Mutating a minibinder against a Trichomonas vaginalis protein

Our target is a DUF3447 domain-containing protein from Trichomonas vaginalis, possibly just one domain of it.

Target sequence: MYNDLERFITFTEREGFDKDQRLKSELYTNFSYSLLELCCYHGAVDCFKFLRTKFNSSITYECLQFSFLGGNPEIMSECLKYKEPVTYSHQKNAIISHNIDFVTFLMNEYNVEIDLEYCAYYNNLEAFLVCFDRTNDINLCFVYSSMFNIPSLCKYFLSRGADINAENRDEQTALHCAALKK

Starting minibinder: MPSEPLMRFLAAFPPGSPDFYQLVVVAIPHERQKEILKEFLKSKGIDKEEYLKENAKEIEEARKELQ

Predicted complex (target, then binder):
């Protein structure tokens, strides 16, 4: 359990513990991340706060990025205090994590638009529909709706007047987009 | 709490319809499905326990299709 504070405290009290240690992940073999960054990624708020208060661990650029993947609002809010620019990469991470509160927060407070293709690629129907509600772009929504592989969703946009031959900016139709995701 | 656009979209489908289950089960993360169903039934004034009893067969069939 990444947010098991008692086990984490015991780990930090072991002989040879290095508060500044950086860990390599097998998933990220060319990179190393601090313990604080890993807490952000996993949403381990109790361990995050322990590292911040006990060891004064530094909030880095990666902390904010990972906080949108980890989904803990207290960690995200703390990381935002350190003035990193909010970009489309943060919105992408919020979409990947299926955290609609983070998605709408970024849209409303930082004007970071929701990317329909990311929503469809990561099966985030809720964020997709939030974007549709904001833009009312029936044709573009129809094109990307095909990537969900849900016929009733495609039919919904067609019933709303979508052009079955509509294209995205890359001149791809709904059929093209459905084939690419498969 | 499910977003208003999602709740509005789901309202186009009758509770217990195959399309409703497909949309909830396929396109919504498992941990959010219970919350969304709860709020949807509340918005329609439908008793959750009665709904689950009357639709148990359809719900179980939708779950099997995901396996």
């Amino acid at each position: 359990m990444y947010n098991d504070l008692e086990r984490f405290i015991t780990f930090t009290e072991r002989e040879g513990f290095d508060k500044d240690q950086r860990l390599k992940s097998e998933l990220y073999t060319n990179f190393s991340y601090s313990l604080l960054e890993l807490c952000c990624y996993h949403g381990a708020v109790d361990c995050f706060k322990f590292l911040r208060t006990k060891f004064n661990s530094s909030i880095t650029y990666e902390c904010l990025q990972f906080s949108f993947l980890g989904g803990n609002p207290e960690i995200m809010s703390e990381c935002l205090k350190y003035k990193e620019p909010v970009t489309y990469s943060h919105q992408k991470n919020a979409i990947i994590s299926h955290n609609i509160d983070f998605v709408t927060f970024l849209m409303n407070e930082y004007n970071v638009e929701i990317d329909l293709e990311y929503c469809a690629y990561y099966n985030n129907l809720e964020a997709f529909l939030v974007c549709f509600d904001r833009t009312n772009d029936i044709n573009l929504c129809f094109v990307y709706s095909s990537m969900f592989n849900i016929p009733s969703l495609c039919k919904y946009f067609l019933s709303r007047g979508a052009d079955i031959n509509a294209e995205n900016r890359d001149e791809q139709t709904a059929l093209h987009c459905a084939a690419l995701k498969k | 709490m499910p977003s208003e656009p999602l709740m509005r979209f789901l309202a186009a489908f009758p509770p217990g319809s195959p399309d409703f289950y497909q949309l909830v089960v396929v396109a919504i993360p498992h941990e959010r499905q219970k919350e969304i169903l709860k709020e949807f039934l509340k918005s329609k004034g439908i008793d959750k326990e009665e709904y689950l009893k009357e639709n148990a067969k359809e719900i179980e069939e939708a779950r099997k299709e995901l396996q």

Every structure and every effect on binding here comes from a computer model, not from measurement.

Round 1. We begin with p.Phe9Asn in the binder's first helix, and predicted binding goes down. Phe9 lies against the target's Leu129, Leu153 and Tyr156, whereas with asparagine the model finds no convincing placement for the binder. A small polar amide is probably a poor partner for this hydrophobic patch. The starting design remains our template, the best design so far.

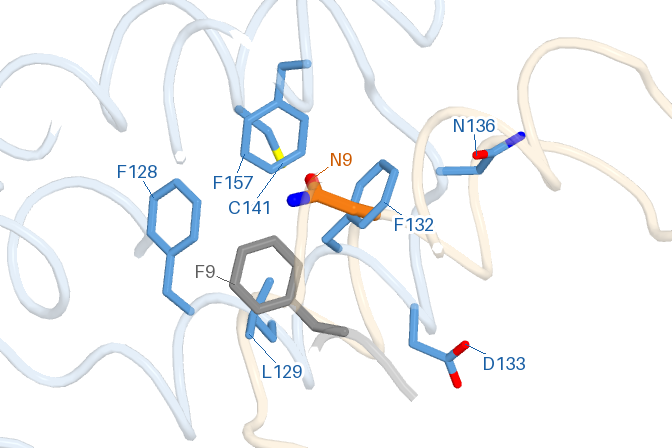
The p.Phe9Asn variant laid onto the earlier pose near target Leu129, Phe132 and Asp133, with the old side chain gray, the new one orange and target residues blue. The close-ups each come from a single predicted structure, whose polar contacts are dashed; the description keeps to bonds found in a majority of the models.

Round 2. In the third helix, p.Arg32Lys ranks about level with the template. Arginine forms a salt bridge with the target's Glu126. Lysine keeps it, and also rests against the target's His98 and hydrogen bonds to its backbone. Either long, positive side chain seems to serve, and we stay with arginine.

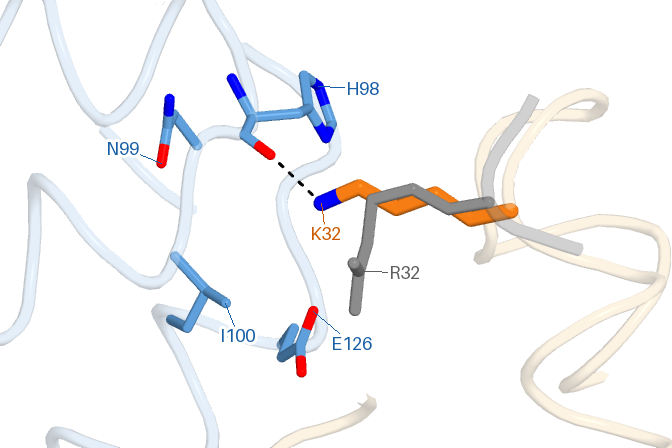
A close-up of p.Arg32Lys with target His98, Asn99, Ile100 and Glu126.

Round 3. With p.Ala27Pro, the design is less likely to bind, by the model. Ala27, in the second helix, touches the target's Leu125, but the proline variant has no reliable pose. Proline lacks the backbone hydrogen that a helix uses for bonding, so it may distort this stretch. We keep alanine.

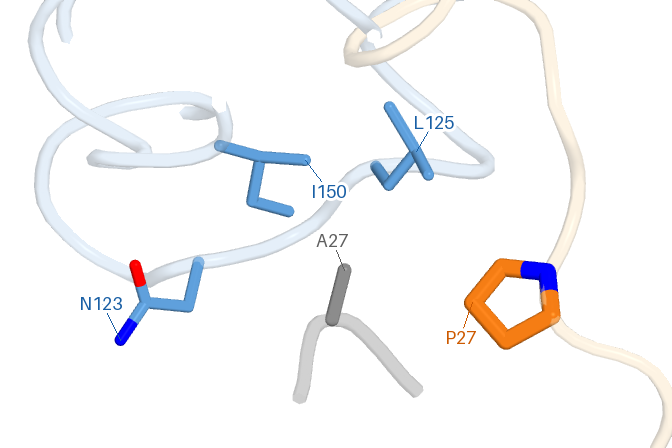
The p.Ala27Pro variant laid onto the earlier pose, beside target Asn123, Leu125 and Ile150.

Round 4. Two mutations in the second helix, p.Asp19Thr and p.Ala27Lys, are together expected to hurt. In the template, Asp19 sits against the target's Ser152 and Ala27 against its Leu125; the variant cannot be docked with confidence. A long, charged lysine could be awkward beside leucine, but losing the aspartate could matter just as much. Neither is kept.

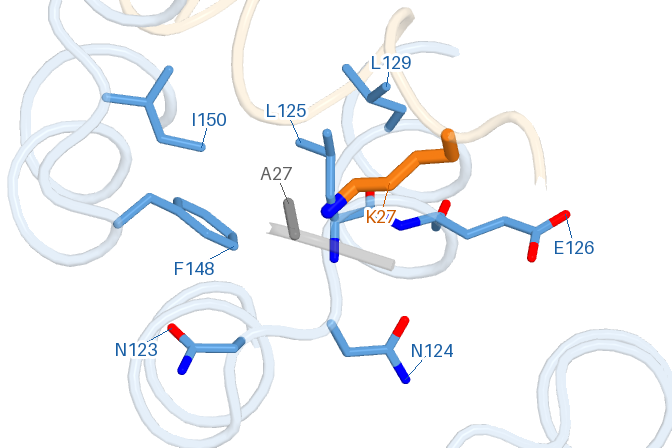
The p.Ala27Lys mutation, with the variant laid onto the earlier pose near target Leu125, Glu126 and Ile150.

Round 5. Back in the first helix, p.Met7Arg with p.Phe9Leu ranks worse. Met7 has no lasting contact with the target, while Phe9 covers the target's Leu129, Leu153 and Tyr156. Leucine is still hydrophobic, yet the pose becomes uncertain. We cannot tell which mutation is responsible, and the template stands.

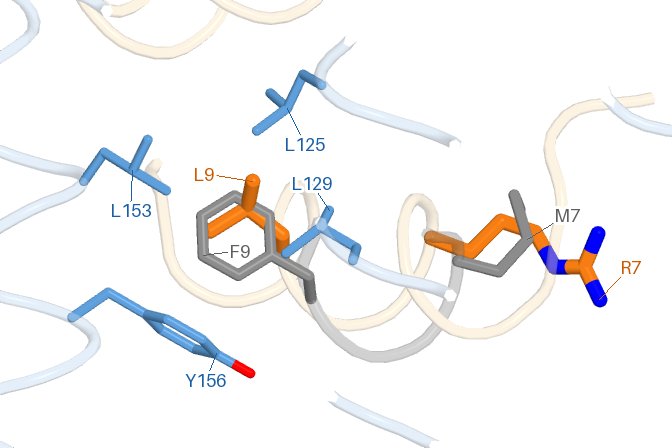
The p.Phe9Leu and p.Met7Arg pair, shown with target Leu125, Leu129, Leu153 and Tyr156.

Round 6. The p.Leu6Met variant is predicted to bind much more tightly. From the first helix, Leu6 leans on the target's Glu126; methionine does so too and reaches Leu125 as well. Its flexible, unbranched chain plausibly fits this surface better. Around it, the binder's Phe9 also meets Leu125, and its Gln22 leaves the target's Ile150 to touch Pro151 and hydrogen bond to the Ser152 backbone. The binder's Ala27 and Pro29 lose contact with Leu125 and His98, respectively. This becomes the template.

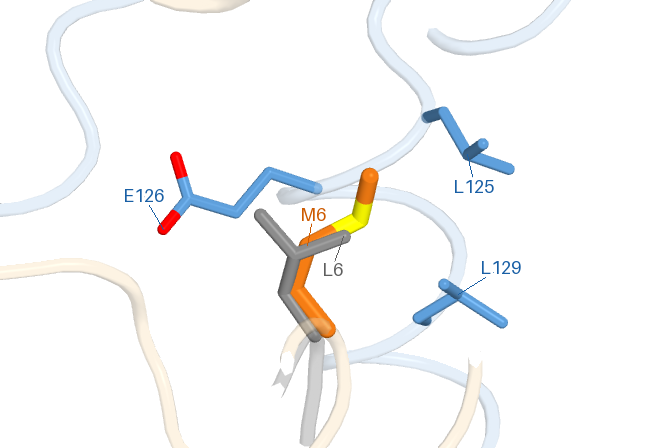
A close-up of p.Leu6Met with target Leu125, Glu126 and Leu129.

Round 7. Combine p.Arg8Ser with p.Leu66Met, and computed binding drops sharply. The binder adopts a different pose. Position 8 trades its salt bridge with the target's Asp133 for hydrogen bonds to Tyr156 and Arg160. Position 66, in the fourth helix, gives up a backbone hydrogen bond to the target's Asn149 and contact with Pro151, making a backbone bond to Asn123 and touching Leu125 instead. The new contacts apparently do not make up for the old arrangement, and we drop both mutations.

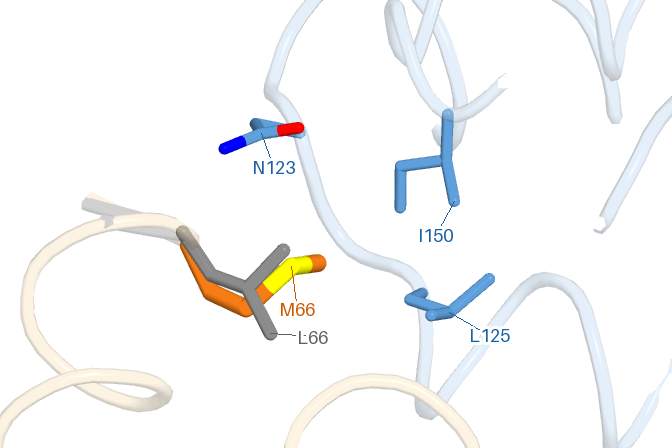
The p.Leu66Met mutation near target Asn123, Leu125 and Ile150, with the old binder laid onto the new pose.

Round 8. On its own, p.Arg8Gln leaves predicted binding essentially unchanged. The salt bridge to the target's Asp133 disappears, and glutamine finds no stable partner. So that bridge seems dispensable, and its loss alone is unlikely to explain the previous round. With nothing gained, Arg8 stays.

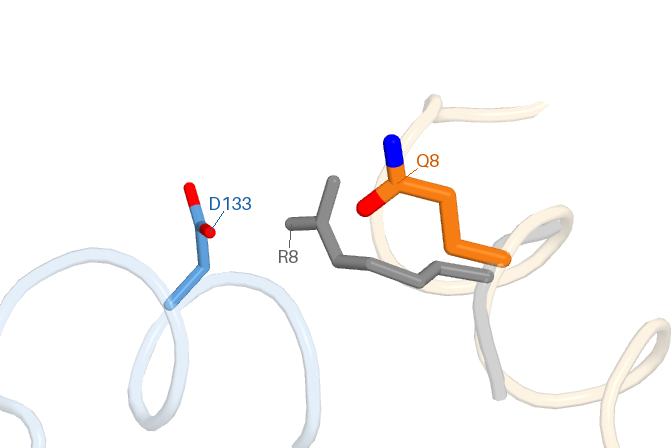
A close-up of p.Arg8Gln with target Asp133.

Round 9. Next comes p.Arg32Val, which ranks far worse. Arginine lies against the target's His98 and pairs with Glu126, while the short, uncharged valine holds on to neither. The pose shifts, and the binder's Leu66 comes away from the target's Pro151. Since lysine was tolerated, we infer that this position needs reach and positive charge. The template is unchanged.

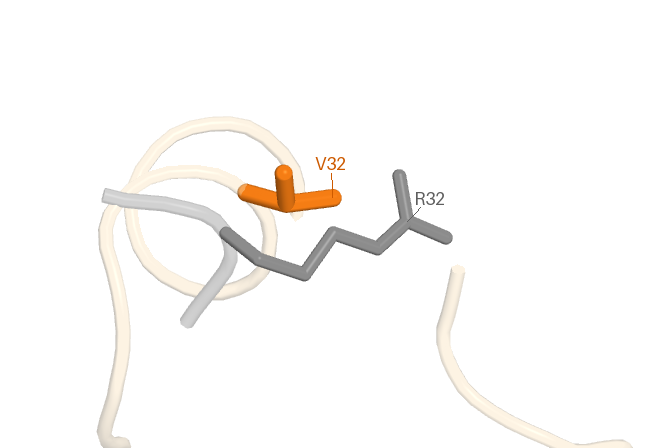
The p.Arg32Val mutation, with the old binder laid onto the new pose and no target residue near enough to draw.

Round 10. One position along the third helix, p.Gln33Arg is expected to hurt badly. Gln33 nestles against the target's His98 and hydrogen bonds to the backbone of Asn123. With arginine, no dependable pose emerges. A neutral amide can both donate and accept hydrogen bonds, and a longer, charged group may not fit so close to the target's backbone. Glutamine stays.

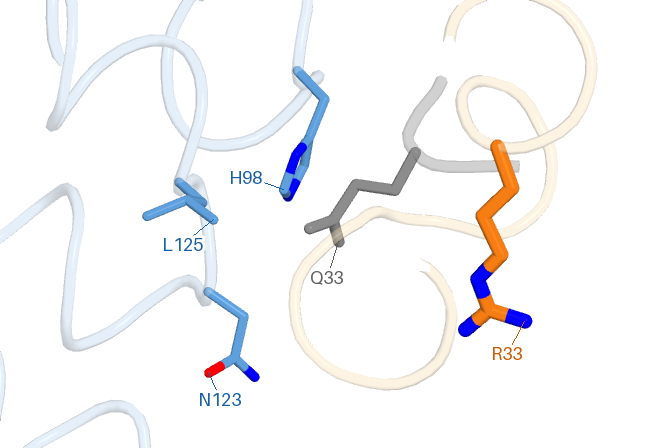
A close-up of p.Gln33Arg with target His98, Asn123 and Leu125.

Round 11. The pair p.Phe13Thr and p.Asp19Gln makes the design much less likely to bind, by the model. Phe13, in the loop after the first helix, lies on the target's Ser152 and Tyr156. Asp19 also touches Ser152 and, in this template, forms a salt bridge with the target's Lys155. The variant lacks both the ring and the negative charge, and the model cannot settle on its placement. Either loss could be responsible, so we carry neither forward.

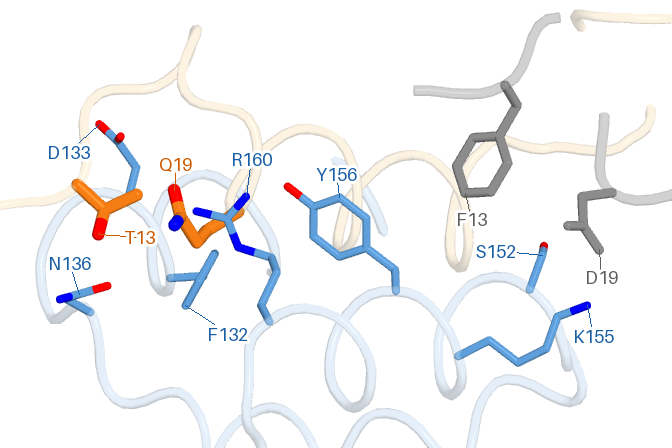
The p.Asp19Gln and p.Phe13Thr variant laid onto the earlier pose, near target Ser152, Lys155 and Tyr156.

Round 12. With p.Pro2Leu and p.Leu23Met, computed binding falls steeply. Near the binder's N terminus, Pro2 grazes the target's Glu126, and leucine makes no regular contact. In the second helix, Leu23 only brushes the target's Ile150 and Ser152, while methionine settles against Ile150. The binder's Ser3 loses its backbone hydrogen bond to Glu126, and its Arg32 moves from the target's His98 toward Glu126 as its His30 bonds to His98. These modest changes do not clearly explain so large a fall. Both mutations are discarded.

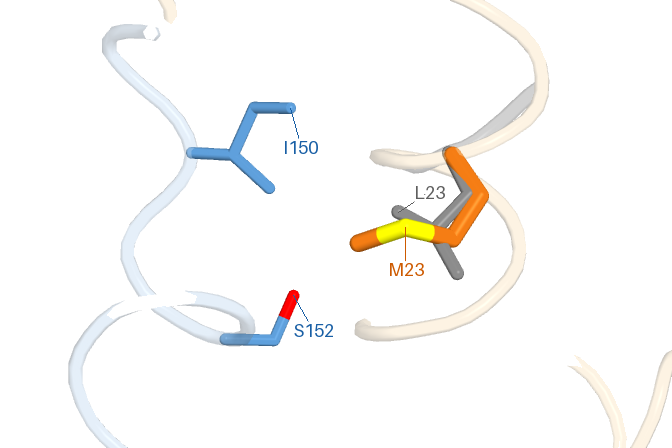
A close-up of p.Leu23Met with target Ile150 and Ser152.

Round 13. Now p.Met1Ser joins p.Phe9Leu, and the design is predicted to bind more tightly. Position 1 stays clear of the target, and Leu9 covers the same target residues as phenylalanine: Leu125, Leu129, Leu153 and Tyr156. The binder's Pro2 gains the target's Ile100, Met6 gains Leu129, and His30 hydrogen bonds to His98. Meanwhile, the binder's Ser3 keeps only its backbone bond to Glu126, and Arg32 leaves His98. The smaller leucine may let its neighbors settle, but we cannot divide the credit between the mutations. Leu9 fared differently in round 5, alongside Arg7 and without Met6, so context seems to matter. Both mutations enter the template.

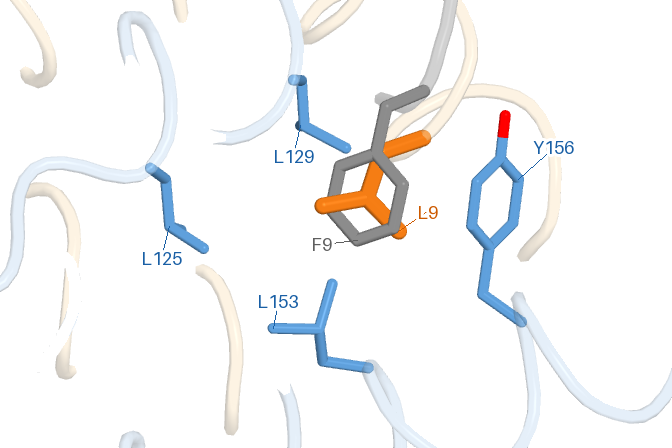
A close-up of p.Phe9Leu with target Leu125, Leu129, Leu153 and Tyr156.

Round 14. Together, p.Ala27Phe and p.His30Arg rank far below the template. Ala27 no longer touches the target, and phenylalanine there reaches the target's Asn123, Leu125, Phe148 and Ile150. His30, in the loop before the third helix, hydrogen bonds to the target's His98 and rests on it and Asn123; arginine loses all of this. The binder's Leu23 and Pro29 gain contacts, but its Ser3 and Met6 let go of Glu126, and its Phe13 leaves Tyr156. Added hydrophobic contact does not rescue this pair, and we keep neither.

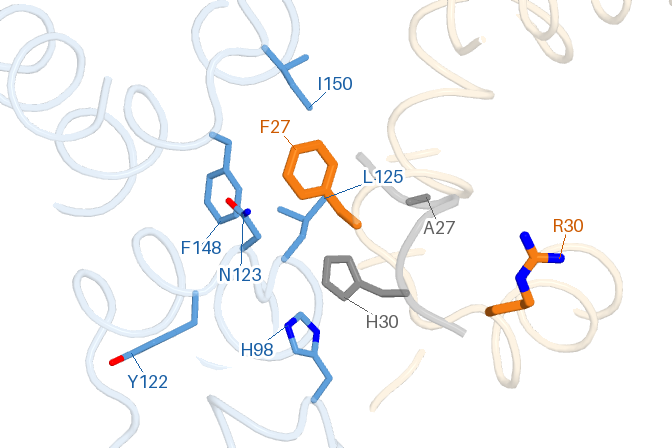
The p.Ala27Phe and p.His30Arg pair, shown with target His98, Asn123, Leu125, Phe148 and Ile150.

Round 15. The p.Asp19Asn variant is predicted to bind much more weakly. Asp19 has a backbone hydrogen bond to the target's Ser152 and a salt bridge with Lys155. Asparagine, similar in shape but neutral, merely skims the target's Tyr28 in a shifted pose. The binder's Ser3 and Met6 detach from Glu126, and its Pro5 from Val130. The negative charge probably anchors this region, which also fits the threonine and glutamine variants. We retain aspartate.

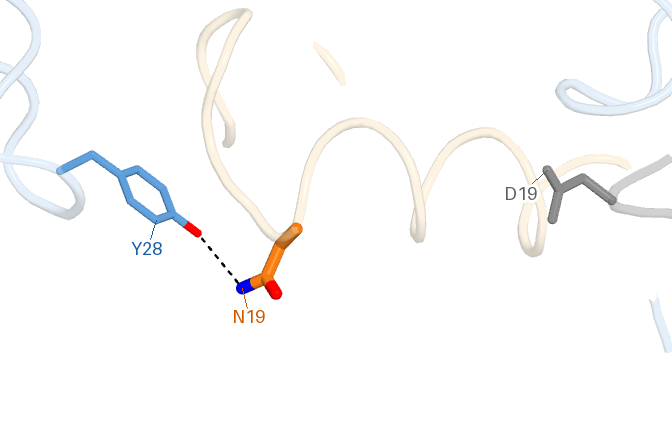
The p.Asp19Asn mutation near target Tyr28, with the old binder laid onto the new pose.

Round 16. Pairing p.Phe13Tyr with p.His30Arg is expected to hurt considerably. Tyr13 still touches the target's Ser152 and adds a hydrogen bond to its backbone, but loses the contact that phenylalanine has with Tyr156. Arg30 again misses the target's His98 and Asn123. As the pose shifts, the binder's Asp19 loses its backbone bond to Ser152, Gln22 leaves Pro151, and Arg32 leaves Ile100. We cannot judge tyrosine separately here, and the template holds.

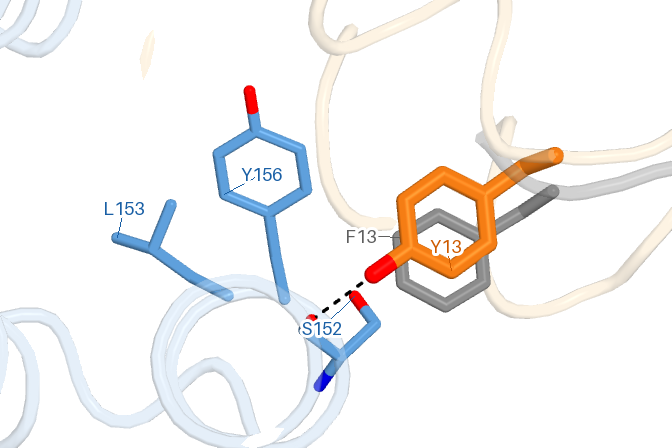
A close-up of p.Phe13Tyr with target Ser152, Leu153 and Tyr156.

Round 17. With p.His30Arg alone, computed binding goes far down. Arginine once more fails to replace histidine against the target's His98 and Asn123. The binder's Ala27 regains Leu125, but its Ser3, Asp19 and Gln22 lose links to Glu126, Ser152 and Pro151, respectively. A compact ring that can hydrogen bond seems to suit this spot better than a long, charged chain. This mutation could by itself account for rounds 14 and 16, leaving the effects of Phe27 and Tyr13 unresolved. His30 stays.

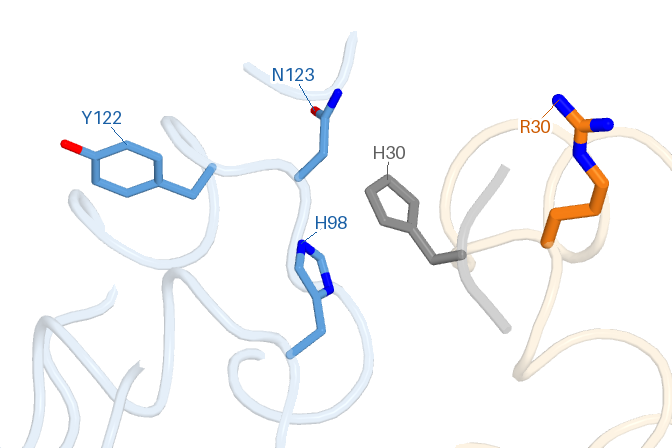
A close-up of p.His30Arg with target His98, Tyr122 and Asn123.

The best design overall is the template from round 13, carrying p.Met1Ser, p.Leu6Met and p.Phe9Leu. It ranks far better than the starting design, and its interface is predicted with confidence.

Final sequence: SPSEPMMRLLAAFPPGSPDFYQLVVVAIPHERQKEILKEFLKSKGIDKEEYLKENAKEIEEARKELQ

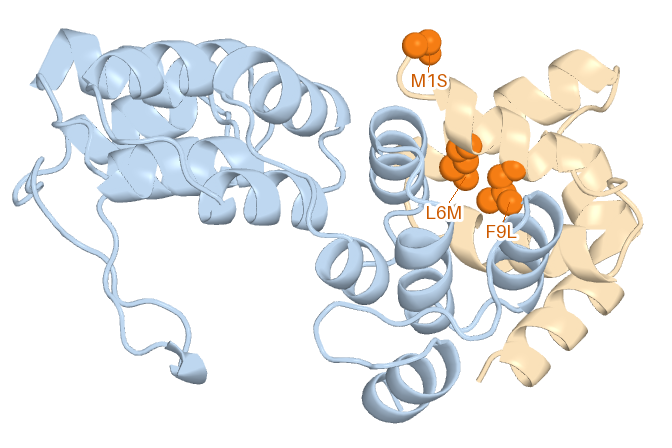
The whole final complex, with the target pale blue, the binder pale orange and side chains that differ from the start as orange spheres.

So what does this target want? The predictions favor hydrophobic side chains over its Leu125, Leu129, Leu153 and Tyr156. Methionine at binder position 6 gives the clearest computed gain, and position 9 accommodates phenylalanine or, in the final setting, leucine. The binder's Pro5 and Phe13 extend this surface, though neither is tested alone.

Around that patch, the predictions favor specific polar partners in the binder: a negative aspartate at 19 for the target's Lys155, arginine or lysine at 32 for its Glu126, histidine at 30 for its His98 and Asn123, and glutamine at 33 for its backbone at Asn123, Leu125 and Glu126. The salt bridge from binder Arg8 to target Asp133 appears optional.

In the binder, the model argues against polar asparagine at 9, a neutral side chain at 19, proline at 27, short, uncharged valine at 32, and arginine at 30 or 33. It also suggests caution with new contacts that come at the expense of these anchors.